Mutating an antibody Fv against a DUF2203 family protein

The starting design is an antibody Fv modelled against a largely helical face of a DUF2203 family protein from Chloroflexota. Its heavy-chain loops lay mostly hydrophobic side chains along the helices, while the light chain reaches toward neighboring strands and a loop near the target's N-terminus. All structures and outcomes here come from computation, and none has been measured in an experiment.

Target: MQTPRFSFMEPMMKYFTVEEANALLPKLEPIMKQLLDRRARASRLAQQMGDVLSDLRSNVGGPELSTLTQDFAAIERMIYKIQAHGVVIKDVNAGLLDFLSQRNGRDVYLCWKYGEEKIEYYHELHTGFAGRQHVE

Starting design: VH: EVQLVESGGGLVQPGGSLRLSCAASGFTVSLYTMHWVRQAPGKGLEWVASISLYSGRISYADSVKGRFTISADTSKNTAYLQMNSLRAEDTAVYYCARIDILTAIFALDYWGQGTLVTVSS VL: DIQMTQSPSSLSASVGDRVTITCRASQSILDYLAWYQQKPGKAPKLLIYSADSLQSGVPSRFSGSRSGTDFTLTISSLQPEDFATYYCQQSYNYRLGIFTFGQGTKVEIK

Modelled complex:
């Protein structure tokens, strides 16, 4: 028996130019902002509940846990939205996105950190953010 | 401190049933994705099932669909694997593990010690 | 479904050797790949996540890289405690909750 495969809509590996990646930032920046805001709220609530969560007898299904559950579901959805553009989330906490690109015939990542106005840096696949260099 | 402790393994005959438990401490299972991964003697790792209570997603490997059921009990902070219609091929050490979706790392950062299930006549 | 193929299945090496293990995905998974180390009788331990990021507490002699759908784990100078079995794992389909391991690579002392 043949079942429908998700691969009928198989994601294509997308190579970005600097121009293409910059054109996506107006869509990605608001999603990243909401993601970071929700993550920050979830982290604060989880920290406040840390004593309560470690004592499971005293915290069952409270409004704070319900709020965290909603935030986690929203964060997951926003991660999916970013991923659907073919973009790599390199570090959620730092707001780092990588865009697969090519430079002189080799694969590199165009690198964007939330708060930067545009894509100005790239790095080799295994040097990461710390090894990034200007695109110009 | 994060800990995962599996229990409920043992010897069972083919066609039998067994329920595994994964007791979690140091985190709340309903805020993570919980996973079962098994390893047959002398073989590699095989992902079995996952549950995400916060998103309502449950997934199974094809090899166990229809026979195994993953669940979790938030009040006991425990994940479960109900295994029915067991076969000799299901003989393995069963590990439970978790993923913290907030990191977007999508890797199994904490694992339990495993519990052995032996399916033999 | 995404298949992960590791090579070699086993290798023998001496302390101090550079060891390279490869994992190939059947389709693009971007950087959604992790590496695990497993010693006999113990649970797996996360080494590398996101293809090339080192997990906290893992020695810097371990590194990961990607070329297309080929992923590589490198141990720059093998130590006695590194004799273990290594697994790759894809998480590209995490939205579906589906994860796939490679079949493993056993690193043995020569």
């Amino acid at each position: 028996m043949q079942t429908p495969r998700f691969s009928f809509m198989e994601p294509m590996m997308k190579y970005f130019t600097v121009e293409e990646a910059n054109a996506l930032l107006p869509k990605l920046e608001p999603i990243m902002k909401q993601l970071l805001d929700r993550r920050a709220r979830a982290s604060r609530l989880a920290q406040q509940m840390g004593d309560v969560l470690s004592d499971l007898r005293s915290n069952v299904g409270g409004p704070e846990l319900s709020t965290l559950t909603q935030d986690f579901a929203a964060i997951e959805r926003m991660i999916y939205k970013i991923q659907a553009h073919g973009v790599v989330i390199k570090d959620v906490n730092a707001g780092l996105l990588d865009f697969l690109s090519q430079r002189n015939g080799r694969d590199v990542y165009l690198c964007w950190k939330y708060g930067e106005e545009k894509i100005e840096y790239y790095h080799e696949l295994h040097t990461g953010f710390a090894g990034r260099q200007h695109v110009e | 401190e994060v800990q995962l402790v599996e229990s409920g393994g043992g010897l069972v005959q083919p066609g039998g049933s067994l329920r595994l438990s994964c007791a979690a401490s140091g985190f709340t299972v309903s805020l993570y994705t919980m996973h079962w991964v098994r390893q047959a003697p002398g073989k590699g790792l095989e992902w079995v099932a996952s549950i995400s209570l916060y998103s309502g997603r449950i997934s199974y490997a094809d090899s166990v669909k229809g026979r195994f059921t993953i669940s979790a009990d938030t009040s006991k902070n425990t994940a479960y694997l109900q295994m029915n219609s067991l076969r000799a091929e299901d003989t393995a050490v069963y590990y439970c593990a978790r993923i913290d979706i907030l990191t977007a790392i999508f890797a199994l950062d904490y694992w339990g010690q495993g519990t052995l299930v032996t399916v033999s006549s | 479904d995404i298949q992960m193929t590791q090579s070699p299945s086993s290798l023998s090496a001496s302390v101090g050797d550079r060891v390279t293990i490869t994992c190939r995905a059947s389709q693009s998974i971007l950087d959604y790949l992790a590496w695990y180390q497993q010693k006999p009788g113990k649970a797996p331990k996360l080494l590398i996540y996101s293809a090339d990021s080192l997990q906290s507490g893992v020695p810097s002699r371990f590194s990961g890289s990607r070329s297309g759908t080929d992923f590589t784990l490198t141990i720059s100078s093998l130590q006695p405690e590194d004799f273990a079995t290594y697994y790759c794992q894809q998480s590209y389909n995490y939205r579906l909750g589906i994860f796939t391991f490679g079949q493993g690579t056993k690193v043995e002392i020569k």

Binder residues carry H: or L: for the heavy or light chain, and residues without a prefix belong to the target. Numbering runs sequentially along each chain. Every design is compared with the template, meaning the best design so far.

The first mutation is L:Tyr92Thr, at a CDR-L3 tyrosine with no consistent target contact. It is predicted to be harmless. The threonine only grazes Pro11, and some light-chain packing on Val88 and Tyr109 disappears, which suggests that this packing contributes little. A tie is not carried forward, so the template stays.

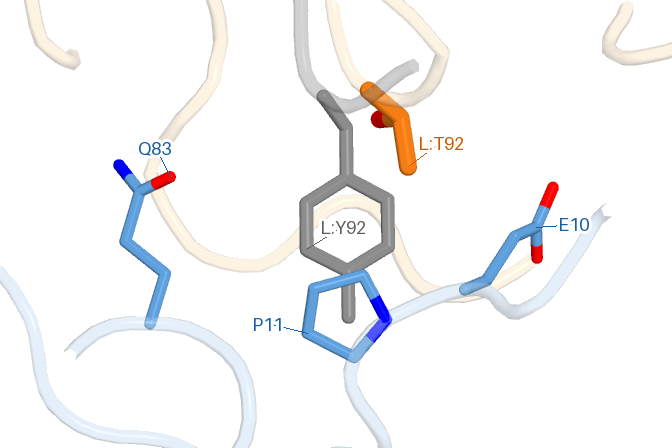
L:Tyr92Thr, with the old side chain in gray, the new one in orange, and target residues Glu10, Pro11 and Gln83 in blue. In every panel, a dashed line is a polar contact in that particular model; the description keeps to bonds found in a majority of the models.

The next design pairs H:Arg57Lys with H:Ile101Val. The CDR-H2 arginine forms a salt bridge with Glu76, and the CDR-H3 isoleucine rests against Phe72 and Glu76. The pair is predicted to be severely damaging and is dropped. No reliable binding arrangement emerges, so there are no new contacts to inspect. Shortening both neighbors of Glu76 may be more than this particular template can absorb, but neither mutation can be singled out.

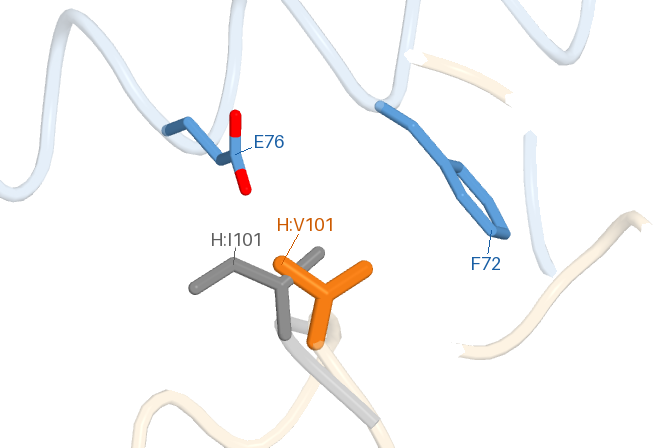
H:Ile101Val beside target residues Phe72 and Glu76.

L:Tyr94Lys replaces a CDR-L3 ring that lies against Tyr80. This is predicted to be tolerated, and the template is unchanged. The lysine finds no lasting partner, while L:Leu96 takes over from L:Arg95 against Tyr80. The loop apparently has other ways to cover that target ring.

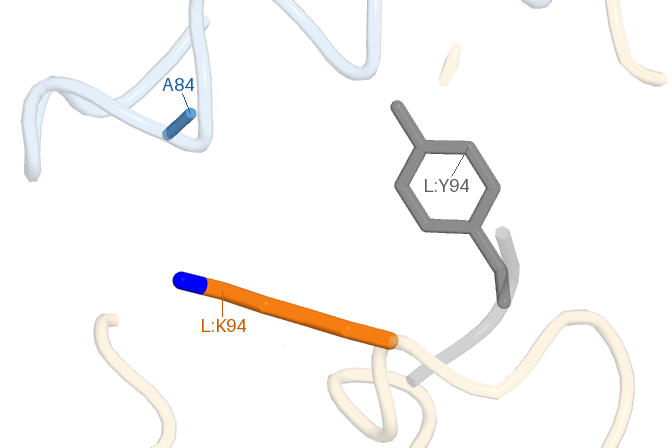
L:Tyr94Lys near target Ala84, with the old binder superimposed on the new pose.

Another design combines H:Gly56Ser with L:Tyr94Arg. The CDR-H2 glycine has no regular contact, and the tyrosine is again the one against Tyr80. The combination is computed to be favorable, and both mutations enter the template. H:Ser56 still has no partner, but L:Arg94 makes a salt bridge with Glu10 and a hydrogen bond to Gln83. Elsewhere H:Phe106 gains Tyr80 and L:Tyr92 bonds to the Pro11 backbone, while L:Arg66 loses its bond to Tyr109. Arginine's broad guanidinium group can serve several partners more readily than lysine's amine, which may explain the gain, although a contribution from the serine cannot be excluded.

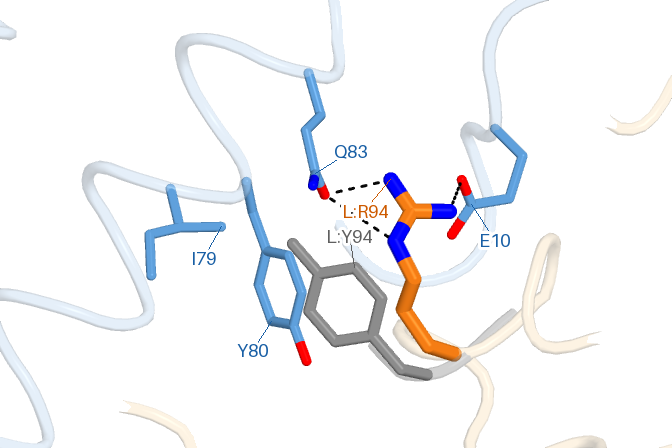
L:Tyr94Arg among target residues Glu10, Ile79, Tyr80 and Gln83.

In CDR-H1, H:Leu31Pro changes a leucine nestled against Leu65, Leu68, Thr69 and Phe72. It is expected to reduce affinity, so leucine stays. Proline keeps most of those neighbors but loses Thr69. Some packing appears elsewhere, yet the H:Ser55 hydrogen bond to Glu76, the H:Phe106 contact with Tyr80 and the L:Arg94 salt bridge all go. A shorter side chain on a constrained backbone probably alters how the Fv is seated.

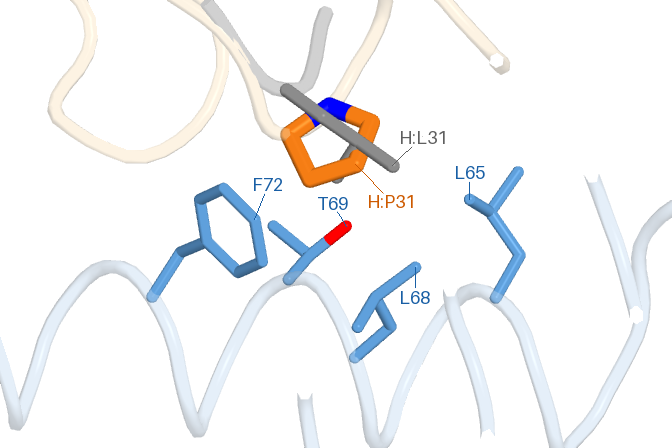
H:Leu31Pro with target residues Leu65, Leu68, Thr69 and Phe72.

L:Arg95Pro puts proline into CDR-L3, where the arginine touches Glu10 and Tyr80. The mutation is computed to be neutral and is not kept. Proline still meets Tyr80. Polar links from H:Ser55, L:Tyr92 and L:Arg94 are lost, while H:Tyr54 gains Thr69 and L:Arg66 recovers its bond to Tyr109. On this template, those changes seem to balance.

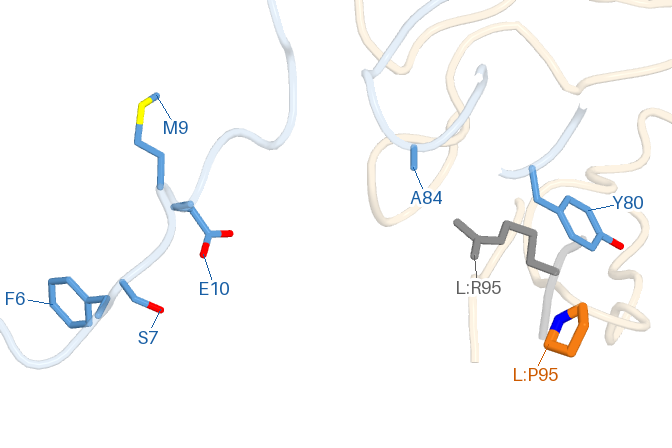
L:Arg95Pro with nearby target residues, including Met9, Glu10 and Tyr80.

H:Phe27Leu alters a CDR-H1 residue that has no persistent contact with the target. It is predicted to be helpful and joins the template. The leucine has no such contact either, but H:Tyr54 now reaches Thr69 and H:Ile101 reaches Ile79. Direct contacts do not explain this result, and an indirect effect on loop positioning is only a guess.

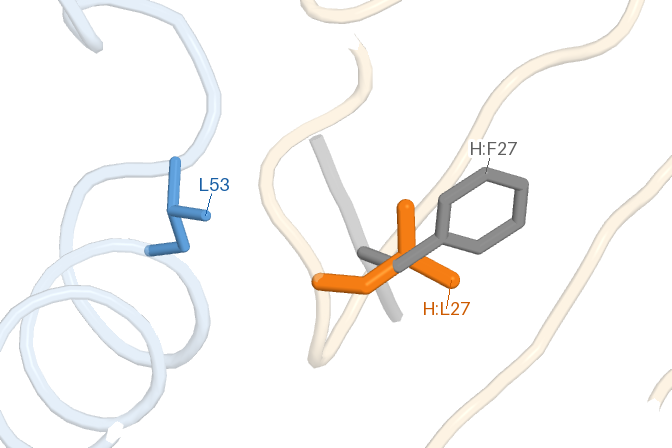
H:Phe27Leu shown with target Leu53.

H:Leu102Asp changes a CDR-H3 leucine that fits against Ser43, Phe72 and Ile75 while its backbone hydrogen bonds to Arg39. The design is computed to be strongly unfavorable and is discarded. The Fv can no longer be placed with confidence. The likely problem is that a carboxylate pays heavily for leaving water and cannot replace leucine's packing in a largely nonpolar site.

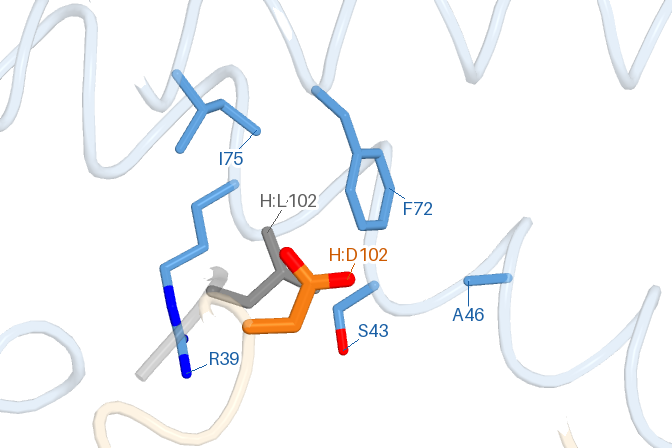
H:Leu102Asp laid onto the earlier design's pose, with target residues Arg39, Ser43, Ala46, Phe72 and Ile75.

H:Ile101Val is next paired with L:Asp52Asn. The isoleucine contacts Phe72, Glu76 and Ile79, and the CDR-L2 aspartate forms a salt bridge with Lys90. Together they are predicted to be tolerated, leaving the template as it is. Valine retains only Glu76, and asparagine trades the salt bridge for a hydrogen bond to the Leu125 backbone. H:Ala104 and H:Phe106 leave Ile79 and gain Ile89 and Gln83, respectively. These replacement contacts may offset the losses.

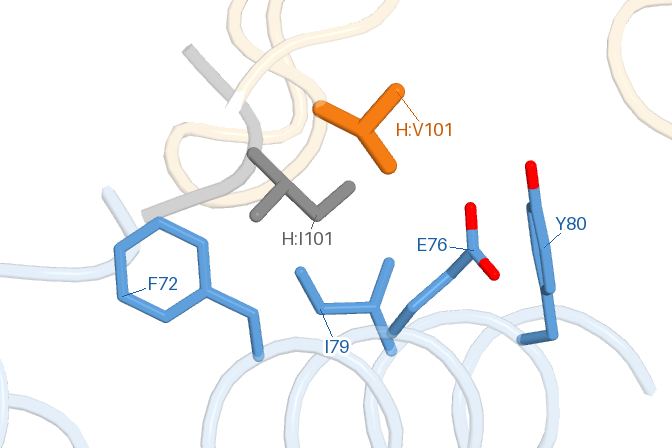
H:Ile101Val with target residues Phe72, Glu76, Ile79 and Tyr80.

L:Arg95Pro is then applied to the template carrying H:Leu27, where the arginine touches just Tyr80. Here it is predicted to be harmful and is rejected. Proline keeps Tyr80, but the binder shifts. H:Ile101 loses Phe72, and the hydrogen bonds from L:Tyr92 to Pro11 and L:Arg94 to Gln83 break, despite new packing on both target residues. Since the same mutation was neutral earlier, its cost seems to depend on how the rest of the Fv sits.

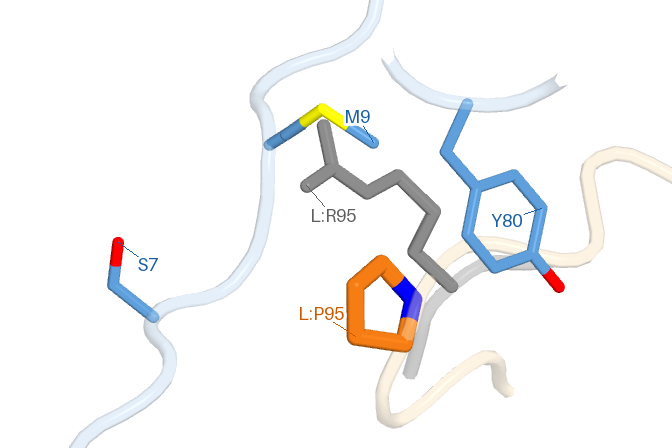
L:Arg95Pro with target residues Ser7, Met9 and Tyr80, the old binder overlaid on the new pose.

Back in CDR-H1, H:Thr28Val replaces a threonine that leans on Leu65. This is expected to enhance affinity, and it becomes part of the template. Valine contacts Met49 and Leu53 as well as Leu65. Nearby, the H:Gly26 backbone bonds to Ser54 and H:Leu31 adds Ala46 and Thr69, though H:Tyr54 lets go of Thr69. Valine has nearly threonine's shape, with a methyl in place of the hydroxyl, so it probably suits this greasy patch without needing extra room.

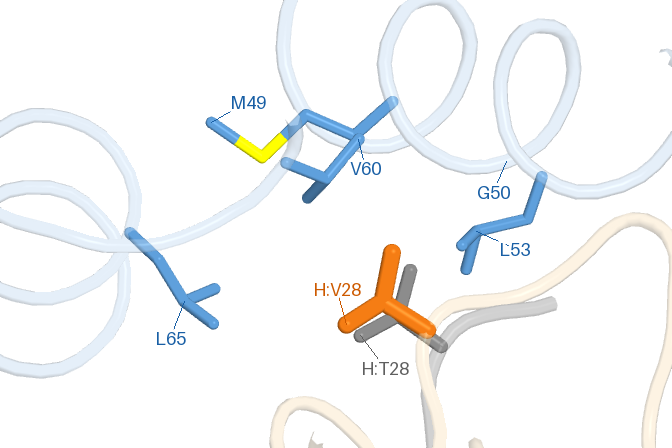
H:Thr28Val with surrounding target residues, including Met49, Leu53 and Leu65.

H:Phe106Met comes together with L:Asp31Ser. The CDR-H3 phenylalanine covers Ile79, Tyr80 and Gln83, and the CDR-L1 aspartate hydrogen bonds to Tyr109. The pair is computed to be unfavorable, and neither is retained. Methionine only brushes Ile79 and Gln83, whereas serine preserves the Tyr109 bond and adds Val88. Among other rearrangements, L:Leu30 loses Met13 and L:Arg94 loses its salt bridge. Removal of the broad aromatic surface is a plausible cause, but this design does not separate the mutations.

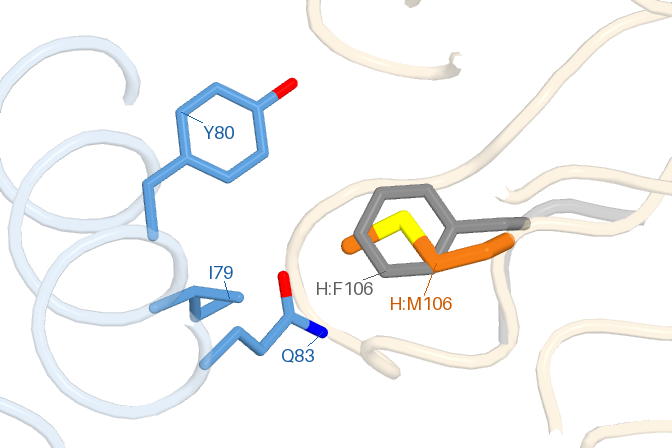
H:Phe106Met beside target residues Ile79, Tyr80 and Gln83.

H:Arg57Lys and H:Ile101Val now return on the current template, where the arginine pairs with Glu76 and the isoleucine meets Phe72, Glu76 and Ile79. This time they are predicted to be harmless, though they are not adopted. Lysine makes only glancing contact with Glu76 and Tyr80, valine holds Phe72 and Glu76, and H:Phe106 loses Gln83. The contacts gained since the starting design may now hold the complex well enough to make that salt bridge dispensable.

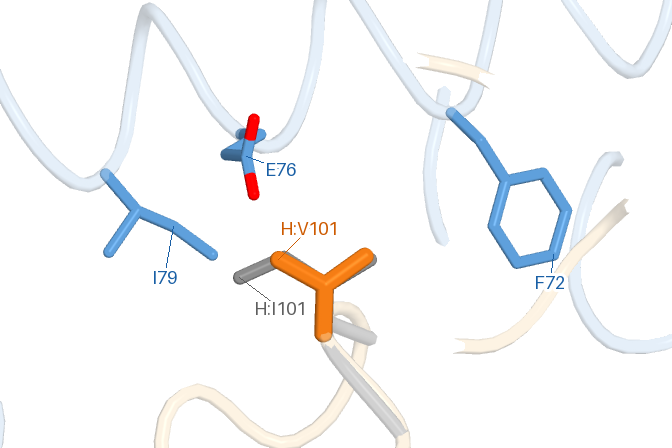
H:Ile101Val alongside target residues Phe72, Glu76 and Ile79.

L:Asp52Asn is also tested with L:Gly97Asn. The aspartate is the salt-bridge partner of Lys90, and the CDR-L3 glycine has no stable contact. Affinity is expected to stay about the same, so the template stands. L:Asn52 hydrogen bonds to both Lys90 and the Leu125 backbone, the L:Ser50 backbone also bonds to Lys90, and L:Asn97 finds no partner. Neutral polar groups appear able to substitute for the charge here.

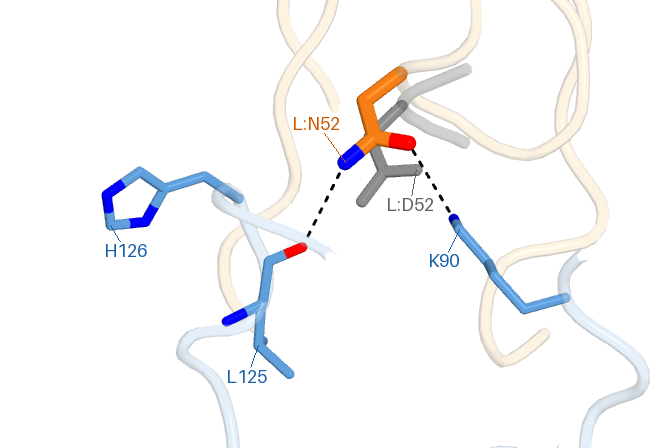
L:Asp52Asn with target residues Lys90, Leu125 and His126.

In CDR-H2, H:Tyr54Asn replaces a tyrosine that lies against Phe72 and Glu76 and hydrogen bonds to the latter. It is predicted to be damaging, and tyrosine is kept. Asparagine merely skims Thr69, Phe72, Ala73 and Glu76, although H:Tyr32 picks up Phe72. Asparagine can form hydrogen bonds, but it is probably too short to reproduce this one or the ring's packing.

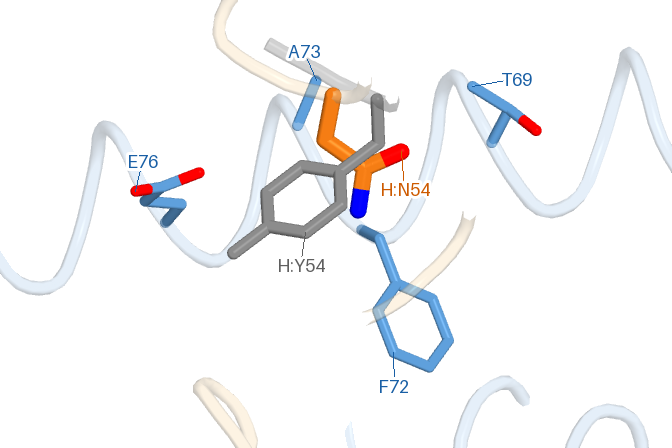
H:Tyr54Asn with target residues Thr69, Phe72, Ala73 and Glu76.

H:Leu102Tyr and H:Phe106Ala both change CDR-H3. The leucine sits among Arg39, Ala42, Ser43, Phe72 and Ile75, and the phenylalanine spans Ile79, Tyr80 and Gln83. The design is expected to reduce affinity sharply and is set aside. Tyrosine touches only Arg39 and Phe72, without the backbone bond to Arg39, and alanine has no dependable contact. H:Val28, H:Asn77 and H:Ile101 lose packing too. Too much bulk at one site and too little at the other could each contribute.

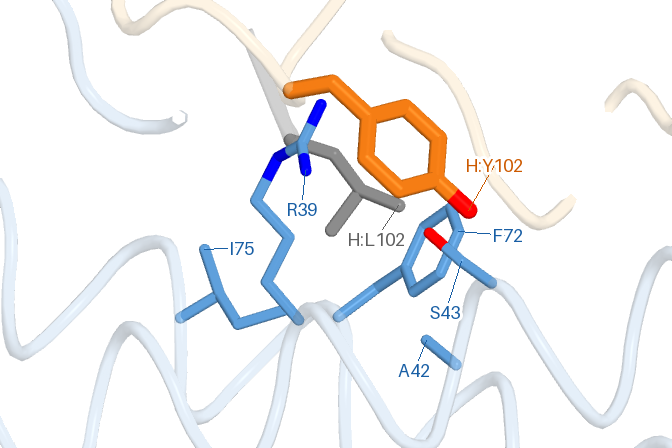
H:Leu102Tyr among target residues Arg39, Ala42, Ser43, Phe72 and Ile75.

L:Tyr92Phe removes the hydroxyl from a tyrosine that now rests on Glu10 and bonds to the Pro11 backbone. It is predicted to be tolerated and is not carried forward. Phenylalanine keeps the Glu10 contact without the hydrogen bond, suggesting that this bond adds little.

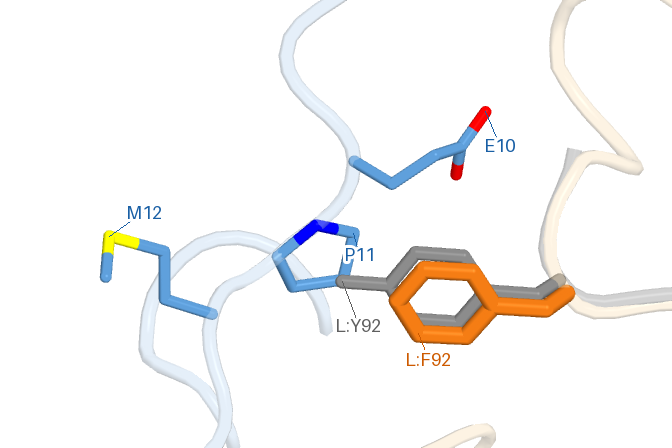
L:Tyr92Phe beside target residues Glu10, Pro11 and Met12.

The best design overall carries H:Phe27Leu, H:Thr28Val, H:Gly56Ser and L:Tyr94Arg. It is computed to be far more favorable than the start, and its interface is predicted with confidence.

Best design: VH: EVQLVESGGGLVQPGGSLRLSCAASGLVVSLYTMHWVRQAPGKGLEWVASISLYSSRISYADSVKGRFTISADTSKNTAYLQMNSLRAEDTAVYYCARIDILTAIFALDYWGQGTLVTVSS VL: DIQMTQSPSSLSASVGDRVTITCRASQSILDYLAWYQQKPGKAPKLLIYSADSLQSGVPSRFSGSRSGTDFTLTISSLQPEDFATYYCQQSYNRRLGIFTFGQGTKVEIK

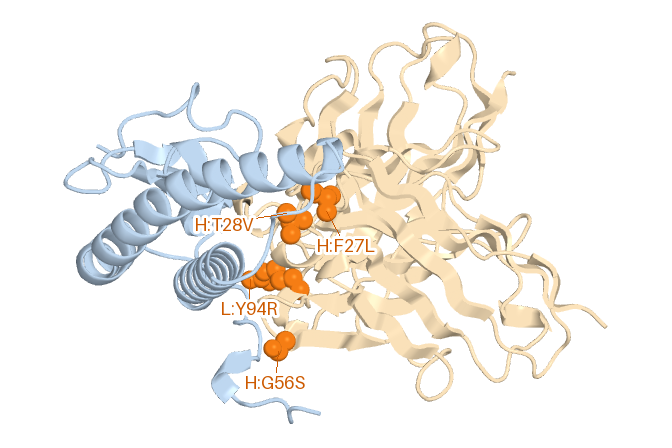
The whole final complex, with the target in pale blue, the binder in pale orange, and side chains that differ from the start as orange spheres.

Against this target, the predictions favor well-fitted hydrophobic side chains along the helices. That means valine at H:28 for Met49, Leu53 and Leu65, leucine at H:31 for the surface from Leu65 to Phe72, and leucine at H:102 between Arg39, Phe72 and Ile75. They also favor tyrosine at H:54 over Phe72 and Glu76, and probably phenylalanine at H:106 over Ile79 and Tyr80, though that position was only changed in pairs. Leucine at H:27 is preferred to phenylalanine despite having no direct partner.

On the light-chain side, the favored design has arginine at L:94 reaching Glu10 and Gln83, introduced together with serine at H:56. There is latitude at L:52 for aspartate or asparagine, and at L:92 for tyrosine or phenylalanine. The predictions argue against aspartate at H:102, proline at H:31, a short polar residue at H:54, and enlarging H:102 while shrinking H:106. Proline at L:95 and the joint shortening of H:57 and H:101 are tolerated on one template and costly on another, so they need rechecking whenever the rest of the binder changes.